Side-chain substitutions in a minibinder for Cmr5

The target was the CRISPR type III-B/RAMP module-associated protein Cmr5 from a Candidatus Hydrothermota bacterium.

Target sequence: MRRSERVSWNLGLKNYRRVKMAKIESLEQVRAKHAWEFIESIDKNFDKIASLTRRLPAMLLTSGLGQTVAFCLSKDEGKTVIDNIAKHLSEVTGIEGITCGNDLLEKIKGSNHETYIIFSRETLKYVTWLKRLIEAQTEE

Starting binder sequence: DYKELFFEILDKYADYVVERIDKLWEEVEKQGITPEGVEKFDEIALKLMDEYGEEAVQFFKEVKKNQ

The two are predicted to dock like this:
Amino acid sequence: MRRSERVSWNLGLKNYRRVKMAKIESLEQVRAKHAWEFIESIDKNFDKIASLTRRLPAMLLTSGLGQTVAFCLSKDEGKTVIDNIAKHLSEVTGIEGITCGNDLLEKIKGSNHETYIIFSRETLKYVTWLKRLIEAQTEE
Amino acid sequence: DYKELFFEILDKYADYVVERIDKLWEEVEKQGITPEGVEKFDEIALKLMDEYGEEAVQFFKEVKKNQ
């Protein structure tokens, strides 16, 4: 290994730790912020939205993203939740053309498997924050 | 205002977790950096970051409950 490559490898390890920590912390705070703001904005159907949201993490794990999105779109309170999820996904991934749950469903249908995995993982992380904050505000 | 309280709590927990992760990295450096040591560090660091979300919300719930 050349001296310049060895120095680059050491700088890569230092940057790896810093970049990894900043990315993890930044994404968690963005998820928490978006989730709080969504819950704060709910002016009707809170109990139905809360009930659905508590189920979403498990539904994603058992039925997958596509079926979960389609299920949410079939219900008025589900449309409210999935529209917010779509907005969050667009903002954090930078992927265009997603402004609502119907856009998300169409994007999922046309996506390659890498994009599908990115959306599935981010959706799971985000709805986990939604569930946490819903539970914190409804006092168990 | 509960929003401000929550994000103050979240920020303090994030700072605390970063301190713990920095100490874990110092141990990796002392033992000599290896691929196995980095992998174990990553596993523990990710677990700590996930736990801070749960702990921040639990503490927020306790503060809210006591008001």

All structures and effects described here were computed, not measured, and real binding may differ.

The first step combined K3H and E54N, with the starting binder as the reference. K3, in the binder's first helix, lay against target W36 and formed salt bridges with E37 and E40, while E54, in the second helix, paired with target R132. With both substitutions, predicted affinity fell. The variant could not be placed reliably on the target. Losing complementary charges was a plausible cause, though neither substitution was tested alone.

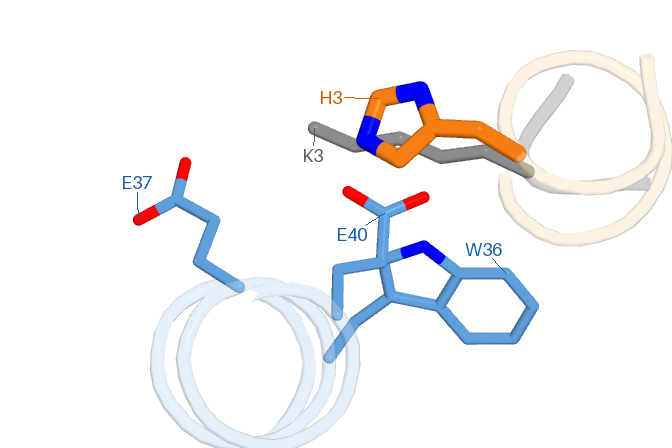
K3H with target W36, E37 and E40, showing the old side chain in gray, the new one in orange and target residues in blue. The close-ups each come from a single predicted structure, whose polar contacts are dashed; a bond that most other predictions lack is treated as absent in the text.

F6Y added a hydroxyl to a first-helix ring that nestled among target W36, W129 and L133. For this variant, the computed strength of binding shrank. No dependable binding geometry emerged, perhaps because such hydrophobic surroundings offered little to repay a hydroxyl for leaving water.

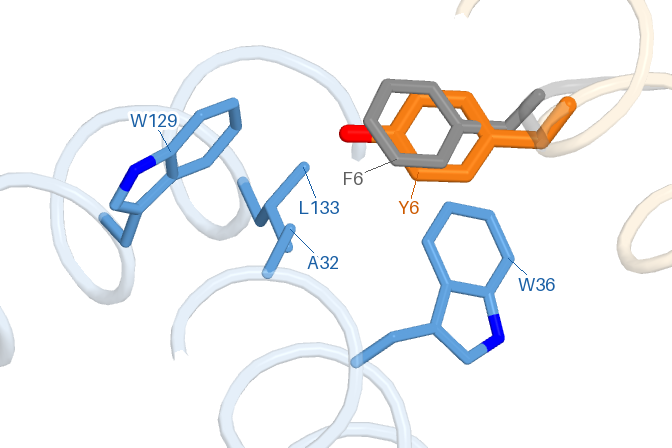
F6Y, laid onto the earlier design's pose, with target A32, W36, W129 and L133.

D42Q replaced a second-helix aspartate that formed a salt bridge with target K20. The substitution made for a worse predicted binder, whose position on the target was uncertain. Glutamine can form hydrogen bonds but has no charge, so the result suggested that this basic stretch of the target favored an acidic partner.

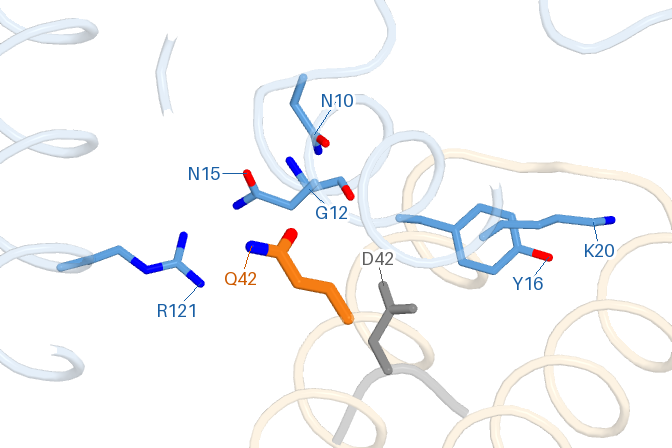
D42Q with target N10, G12, N15, Y16, K20 and R121.

F60D changed a second-helix residue that rested on target W36. When it was applied, modelled binding went down, and no convincing complex formed. A small, strongly hydrated carboxylate was probably a poor replacement for a ring that covered the tryptophan.

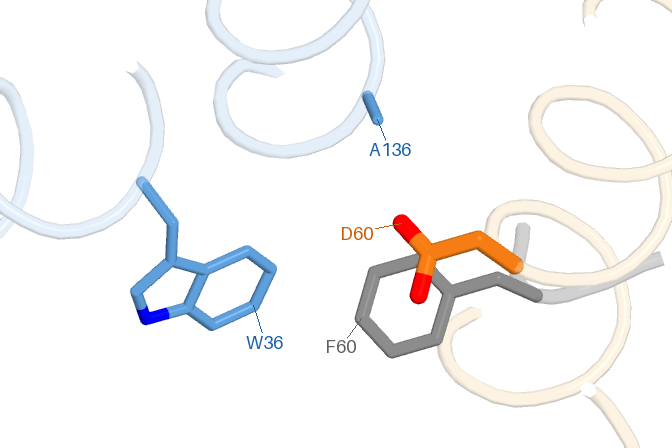
F60D, laid onto the earlier design's pose, with target W36 and A136.

K3F returned to the lysine that touched target W36 and paired with E37 and E40. With phenylalanine there, the binder's expected affinity fell, and its placement was again unreliable. A ring could in principle pack against tryptophan, but it could not supply the positive charge that the glutamates appeared to favor.

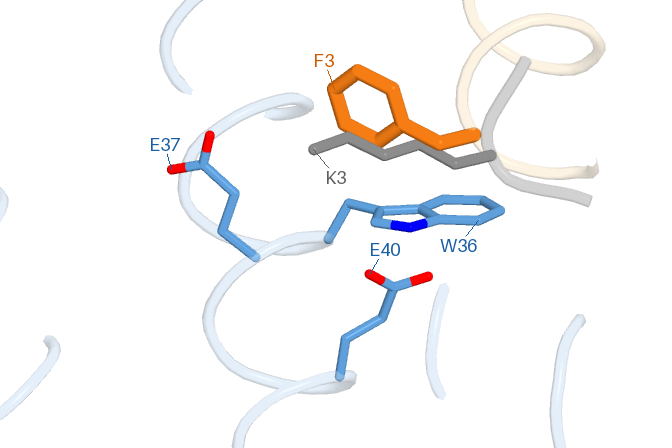
K3F with target W36, E37 and E40.

I21K altered a first-helix residue in contact with target M21. For this variant, the predicted strength of binding stayed about the same, and the starting binder remained the reference. The lysine still touched M21, presumably through its hydrocarbon stem. Binder D11 gained a hydrogen bond to target Q29, and binder D15 no longer sat near the like charge of E25. Binder L46, however, left target I24, and binder K64 lost its hydrogen bond to the backbone of A136. These changes may have offset one another.

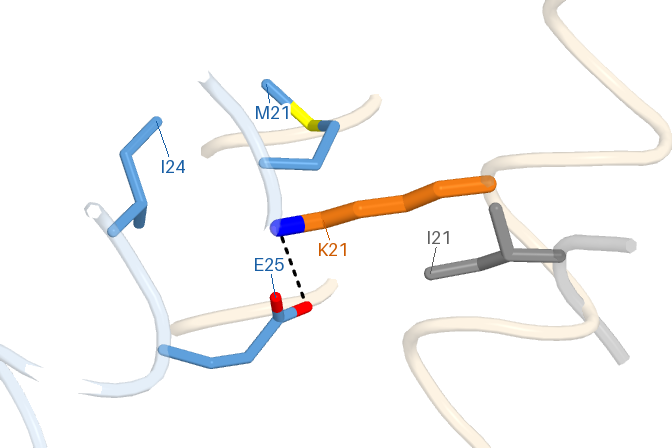
I21K with target M21, I24 and E25.

F41Y added a hydroxyl to a second-helix ring that lay against target R17. It made for a far better predicted binder and became the reference. The tyrosine kept the R17 contact, and binder I33 gained one with target N10. A hydroxyl may have suited the polar surroundings of an arginine better than the hydrophobic site at position 6, although no new hydrogen bond was seen. Binder D15 and L46 parted from target E25 and I24, as they had with I21K, so the contacts did not fully explain the gain.

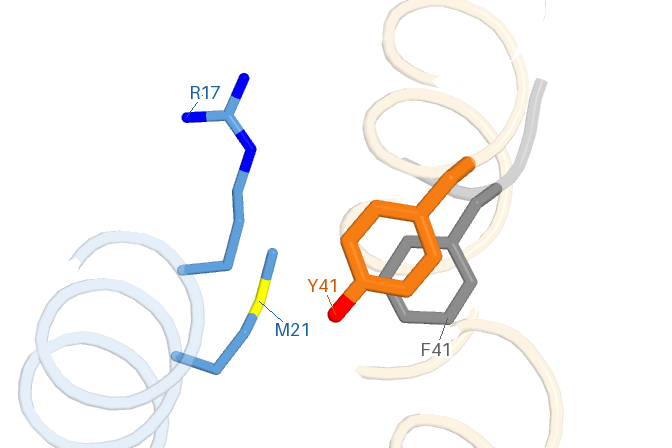
F41Y with target R17 and M21.

The next step paired A45Y with K64H in the second helix. A45 touched target M21, and K64 donated a hydrogen bond to the backbone of target A136. When both were applied, computed binding went down sharply, leaving no trustworthy pose. Tyrosine may have been too bulky for the alanine's space, or histidine too short to reach the backbone; the two effects could not be separated.

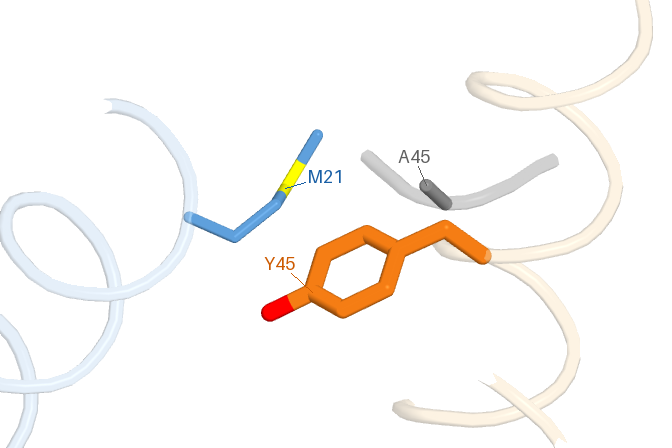
A45Y, laid onto the earlier design's pose, with target M21.

Y2L and K61V came together. Y2, at the start of the first helix, only grazed target W36, while K61, late in the second, rested on target A136. With this pair, predicted affinity rose, and both were carried into the new reference. L2 still only brushed W36, V61 kept the A136 contact, and binder Y52 gained a hydrogen bond to target Q29. A compact nonpolar valine could have suited the alanine better than lysine did, but the gain belonged to the pair.

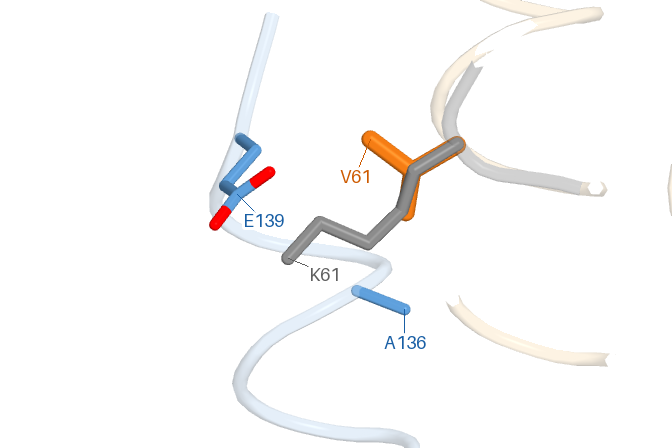
K61V with target A136 and E139.

F7N replaced a first-helix ring that spanned target A32, K33 and W36. For this variant, the modelled strength of binding shrank greatly, and no reliable arrangement was found. Small, polar asparagine probably could not cover the nonpolar surface formed by the alanine, the lysine stem and the tryptophan.

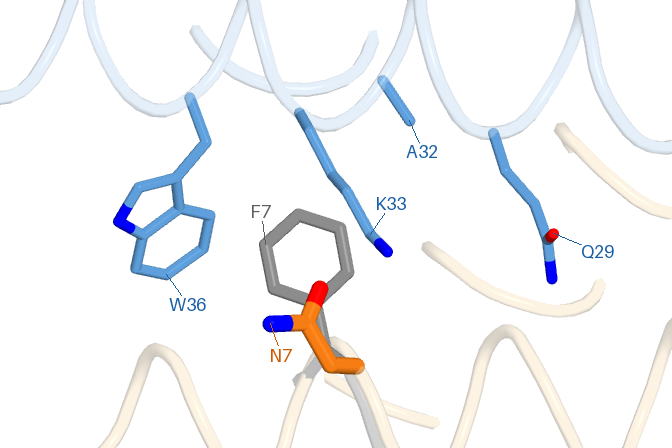
F7N with target Q29, A32, K33 and W36.

D11P changed a first-helix residue that made only glancing contact with target Q29. It made for a much worse predicted binder, with no well-defined position on the target. Proline lacks the amide hydrogen needed within a helix, so it probably distorted the segment carrying binder F6, F7 and L10.

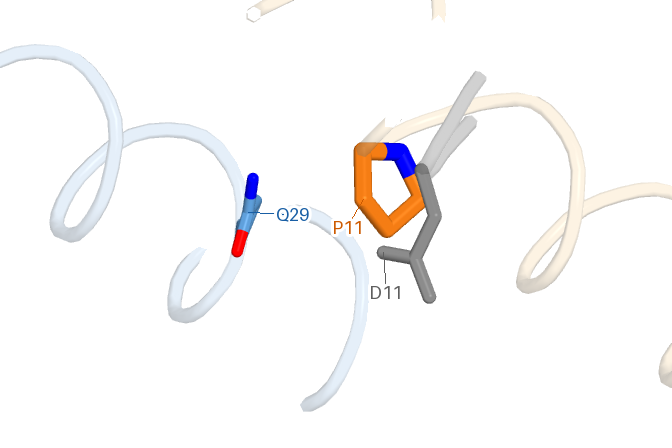
D11P with target Q29.

L10T shortened a first-helix side chain that lay against target Q29 and W129. When it was applied, expected binding went down steeply, and the complex became uncertain. Threonine is more polar than leucine and less favorable in helices, and it may have left W129 poorly covered.

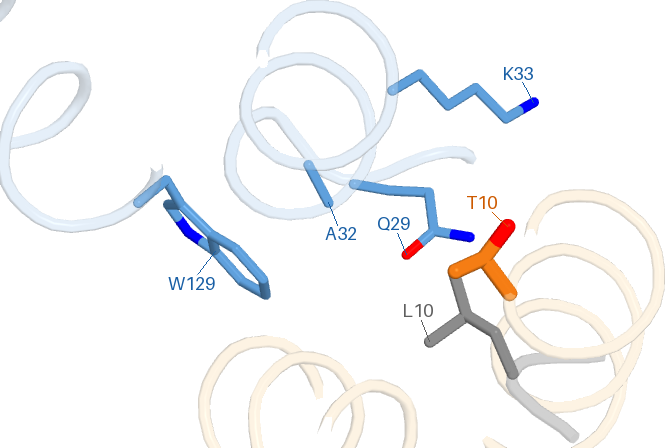
L10T with target Q29, A32, K33 and W129.

I33R altered the loop between the binder's helices, where isoleucine touched target W9, N10 and L13. With arginine there, predicted affinity fell markedly. Of those partners, only L13 remained. Binder D22, Y52 and V57 also lost their links to target R18, Q29 and R132, respectively. A long, charged side chain probably fitted this largely nonpolar patch badly and shifted the binder as a whole.

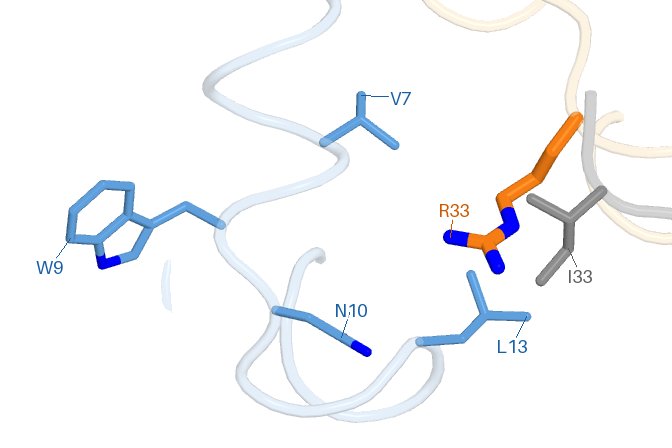
I33R with target V7, W9, N10 and L13.

D22S replaced a first-helix aspartate that formed a salt bridge with target R18. For this variant, the computed strength of binding dropped a long way. Serine found no consistent partner. Although binder D11 gained a hydrogen bond to target Q29, binder Y52 lost its own, and binder W25 and M49 came away from target K14 and M21. The salt bridge may have helped hold the neighboring packing in place.

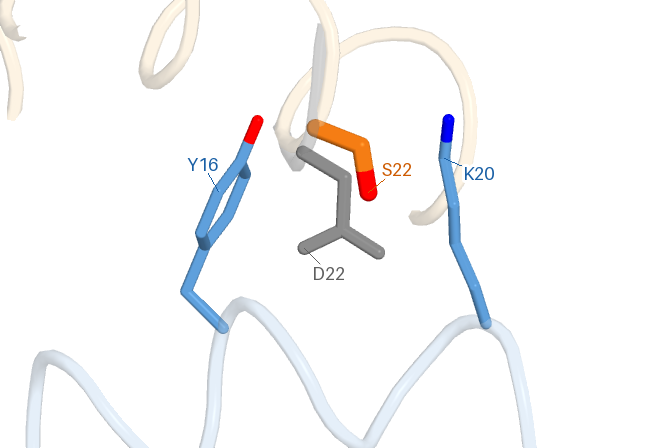
D22S, with the old binder laid onto the new pose, alongside target Y16 and K20.

L10F was then combined with I33V. L10 touched target Q29 and W129, and I33 touched target W9, N10 and L13. Together they made for a far worse predicted binder. F10 kept the leucine's partners and also reached E28 and A32, whereas V33 retained only N10. Binder L46 replaced A45 against target M21, and the bond from binder Y52 to Q29 disappeared. Crowding at position 10 or thinner packing at the loop could have been responsible; either way, extra contacts at one position did not ensure improvement.

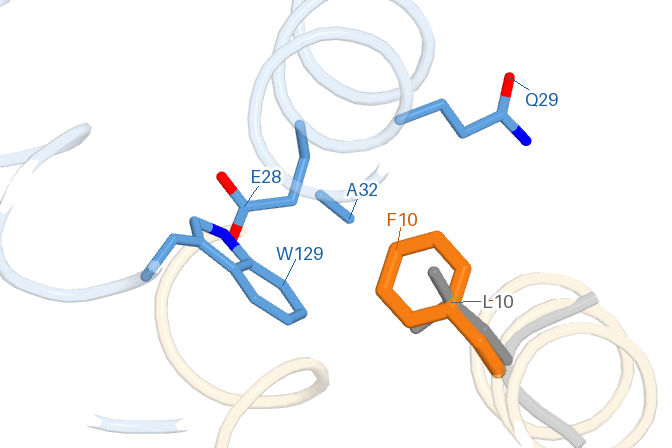
L10F with target E28, Q29, A32 and W129.

Another step paired L10M, at the leucine touching target Q29 and W129, with Y52F, at a second-helix tyrosine that lay on target E28 and hydrogen-bonded to Q29. When both were applied, modelled binding went down substantially. M10 kept only W129, and F52 stayed on E28 without the hydroxyl needed for the bond. Both had thus let go of Q29, a possible cause that could not be assigned to either alone.

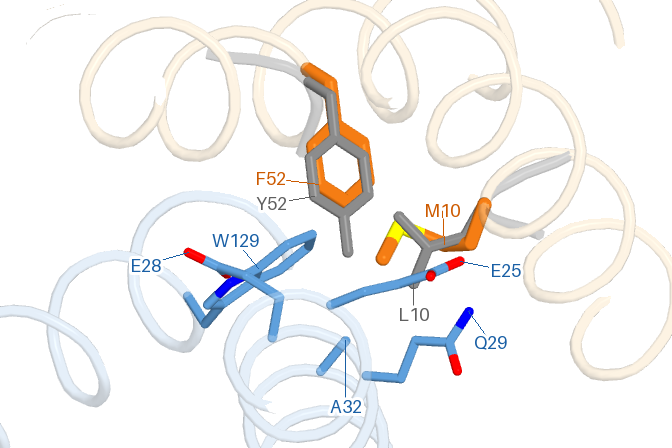
L10M and Y52F with target E25, E28, Q29, A32 and W129.

V18L lengthened a first-helix residue that had no lasting contact with the target. With leucine there, predicted affinity rose, and the variant became the reference. L18 reached target M21 and E25. Binder D11 gained a hydrogen bond to Q29, binder D22 packed against R18, and binder E26 formed a salt bridge with K14. Meanwhile, binder I33 left target W9 and N10, and binder Y41 left R17. The extra carbon probably filled a gap, and leucine's greater preference for helices may also have helped.

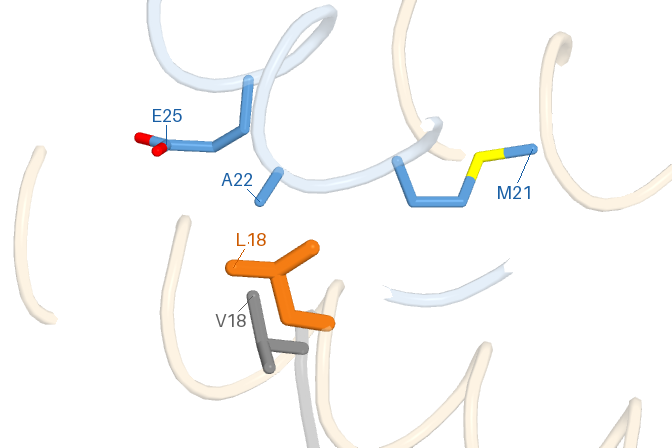
V18L with target M21, A22 and E25.

K3E and E29V were made together in the first helix. K3 lay on target W36 and paired with E37 and E40, while E29 only skimmed target N10 and K14. For this variant, the expected strength of binding shrank severely. E3 still touched W36 but faced the like charge of E37, and V29 just brushed N10. Binder D11 also neared the like charge of target E25, and binder L18, D22 and E54 lost some packing, though Y41 regained R17. Charge reversal was a likely contributor, consistent with the other position 3 variants, but E29V could have shared the cost.

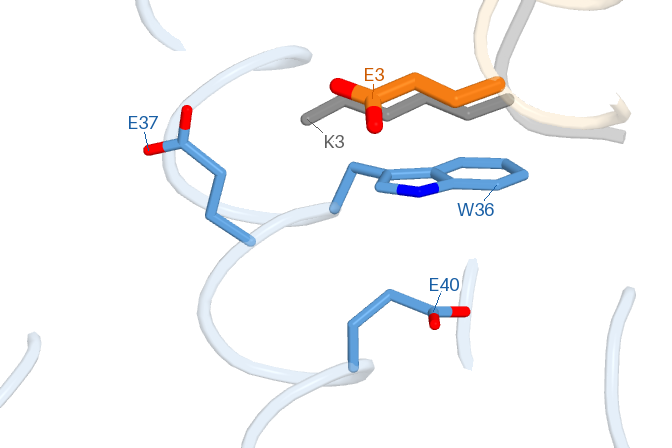
K3E with target W36, E37 and E40.

M49F replaced a second-helix methionine that stretched across target M21, I24 and E25. It made for a considerably worse predicted binder. F49 kept I24 and E25 but lost M21. Binder D42 and L46 gained contacts with target K20 and I24, while binder L18 left E25, D22 lost its packing against R18, and E26 lost its salt bridge to K14. The rigid ring apparently could not follow the surface as flexible methionine had.

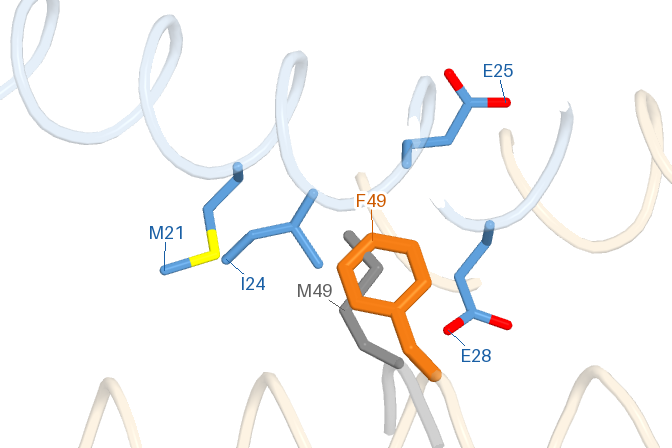
M49F with target M21, I24, E25 and E28.

The best design overall was therefore the reference established by V18L, which also carried Y2L, F41Y and K61V. It had a confidently modelled interface and was predicted to bind far better than the starting binder.

Final binder sequence: DLKELFFEILDKYADYVLERIDKLWEEVEKQGITPEGVEKYDEIALKLMDEYGEEAVQFFVEVKKNQ

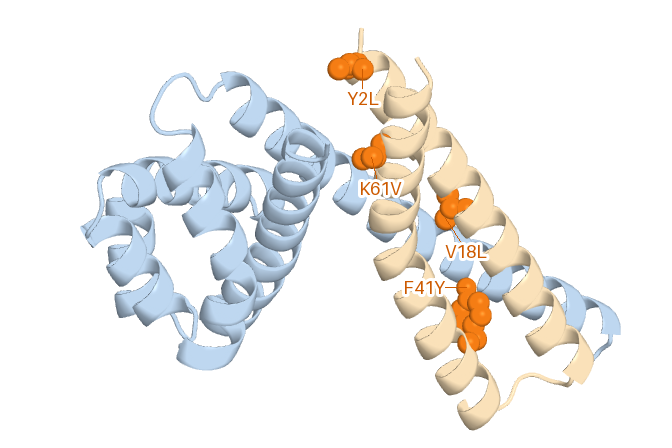
The whole final complex, with the target in pale blue, the binder in pale orange and side chains that differ from the start as orange spheres.

The predictions favored a binder that covered two hydrophobic regions of Cmr5. Around target W36 and W129, this meant phenylalanines at binder positions 6, 7 and 60 and leucine at 10, with valines at 57 and 61 extending the contact to R132 and A136. Around target M21, it meant leucine at 18, flexible methionine at 49 and tyrosine at 41, with alanine retained at 45. Position 21 tolerated either isoleucine or lysine.

Complementary charges were favored around this packing: binder K3 beside target E37 and E40, and binder D22 and D42 facing the target's basic stretch, where they finally paired with R18 and R17. Binder E26 and E54 made further salt bridges with target K14 and R132, although their contributions were not isolated. The predictions argued against removing the charges at 3, 22 and 42, introducing polar groups at 6, 7, 10 or 60, and placing proline at 11, arginine at 33 or a rigid ring at 49.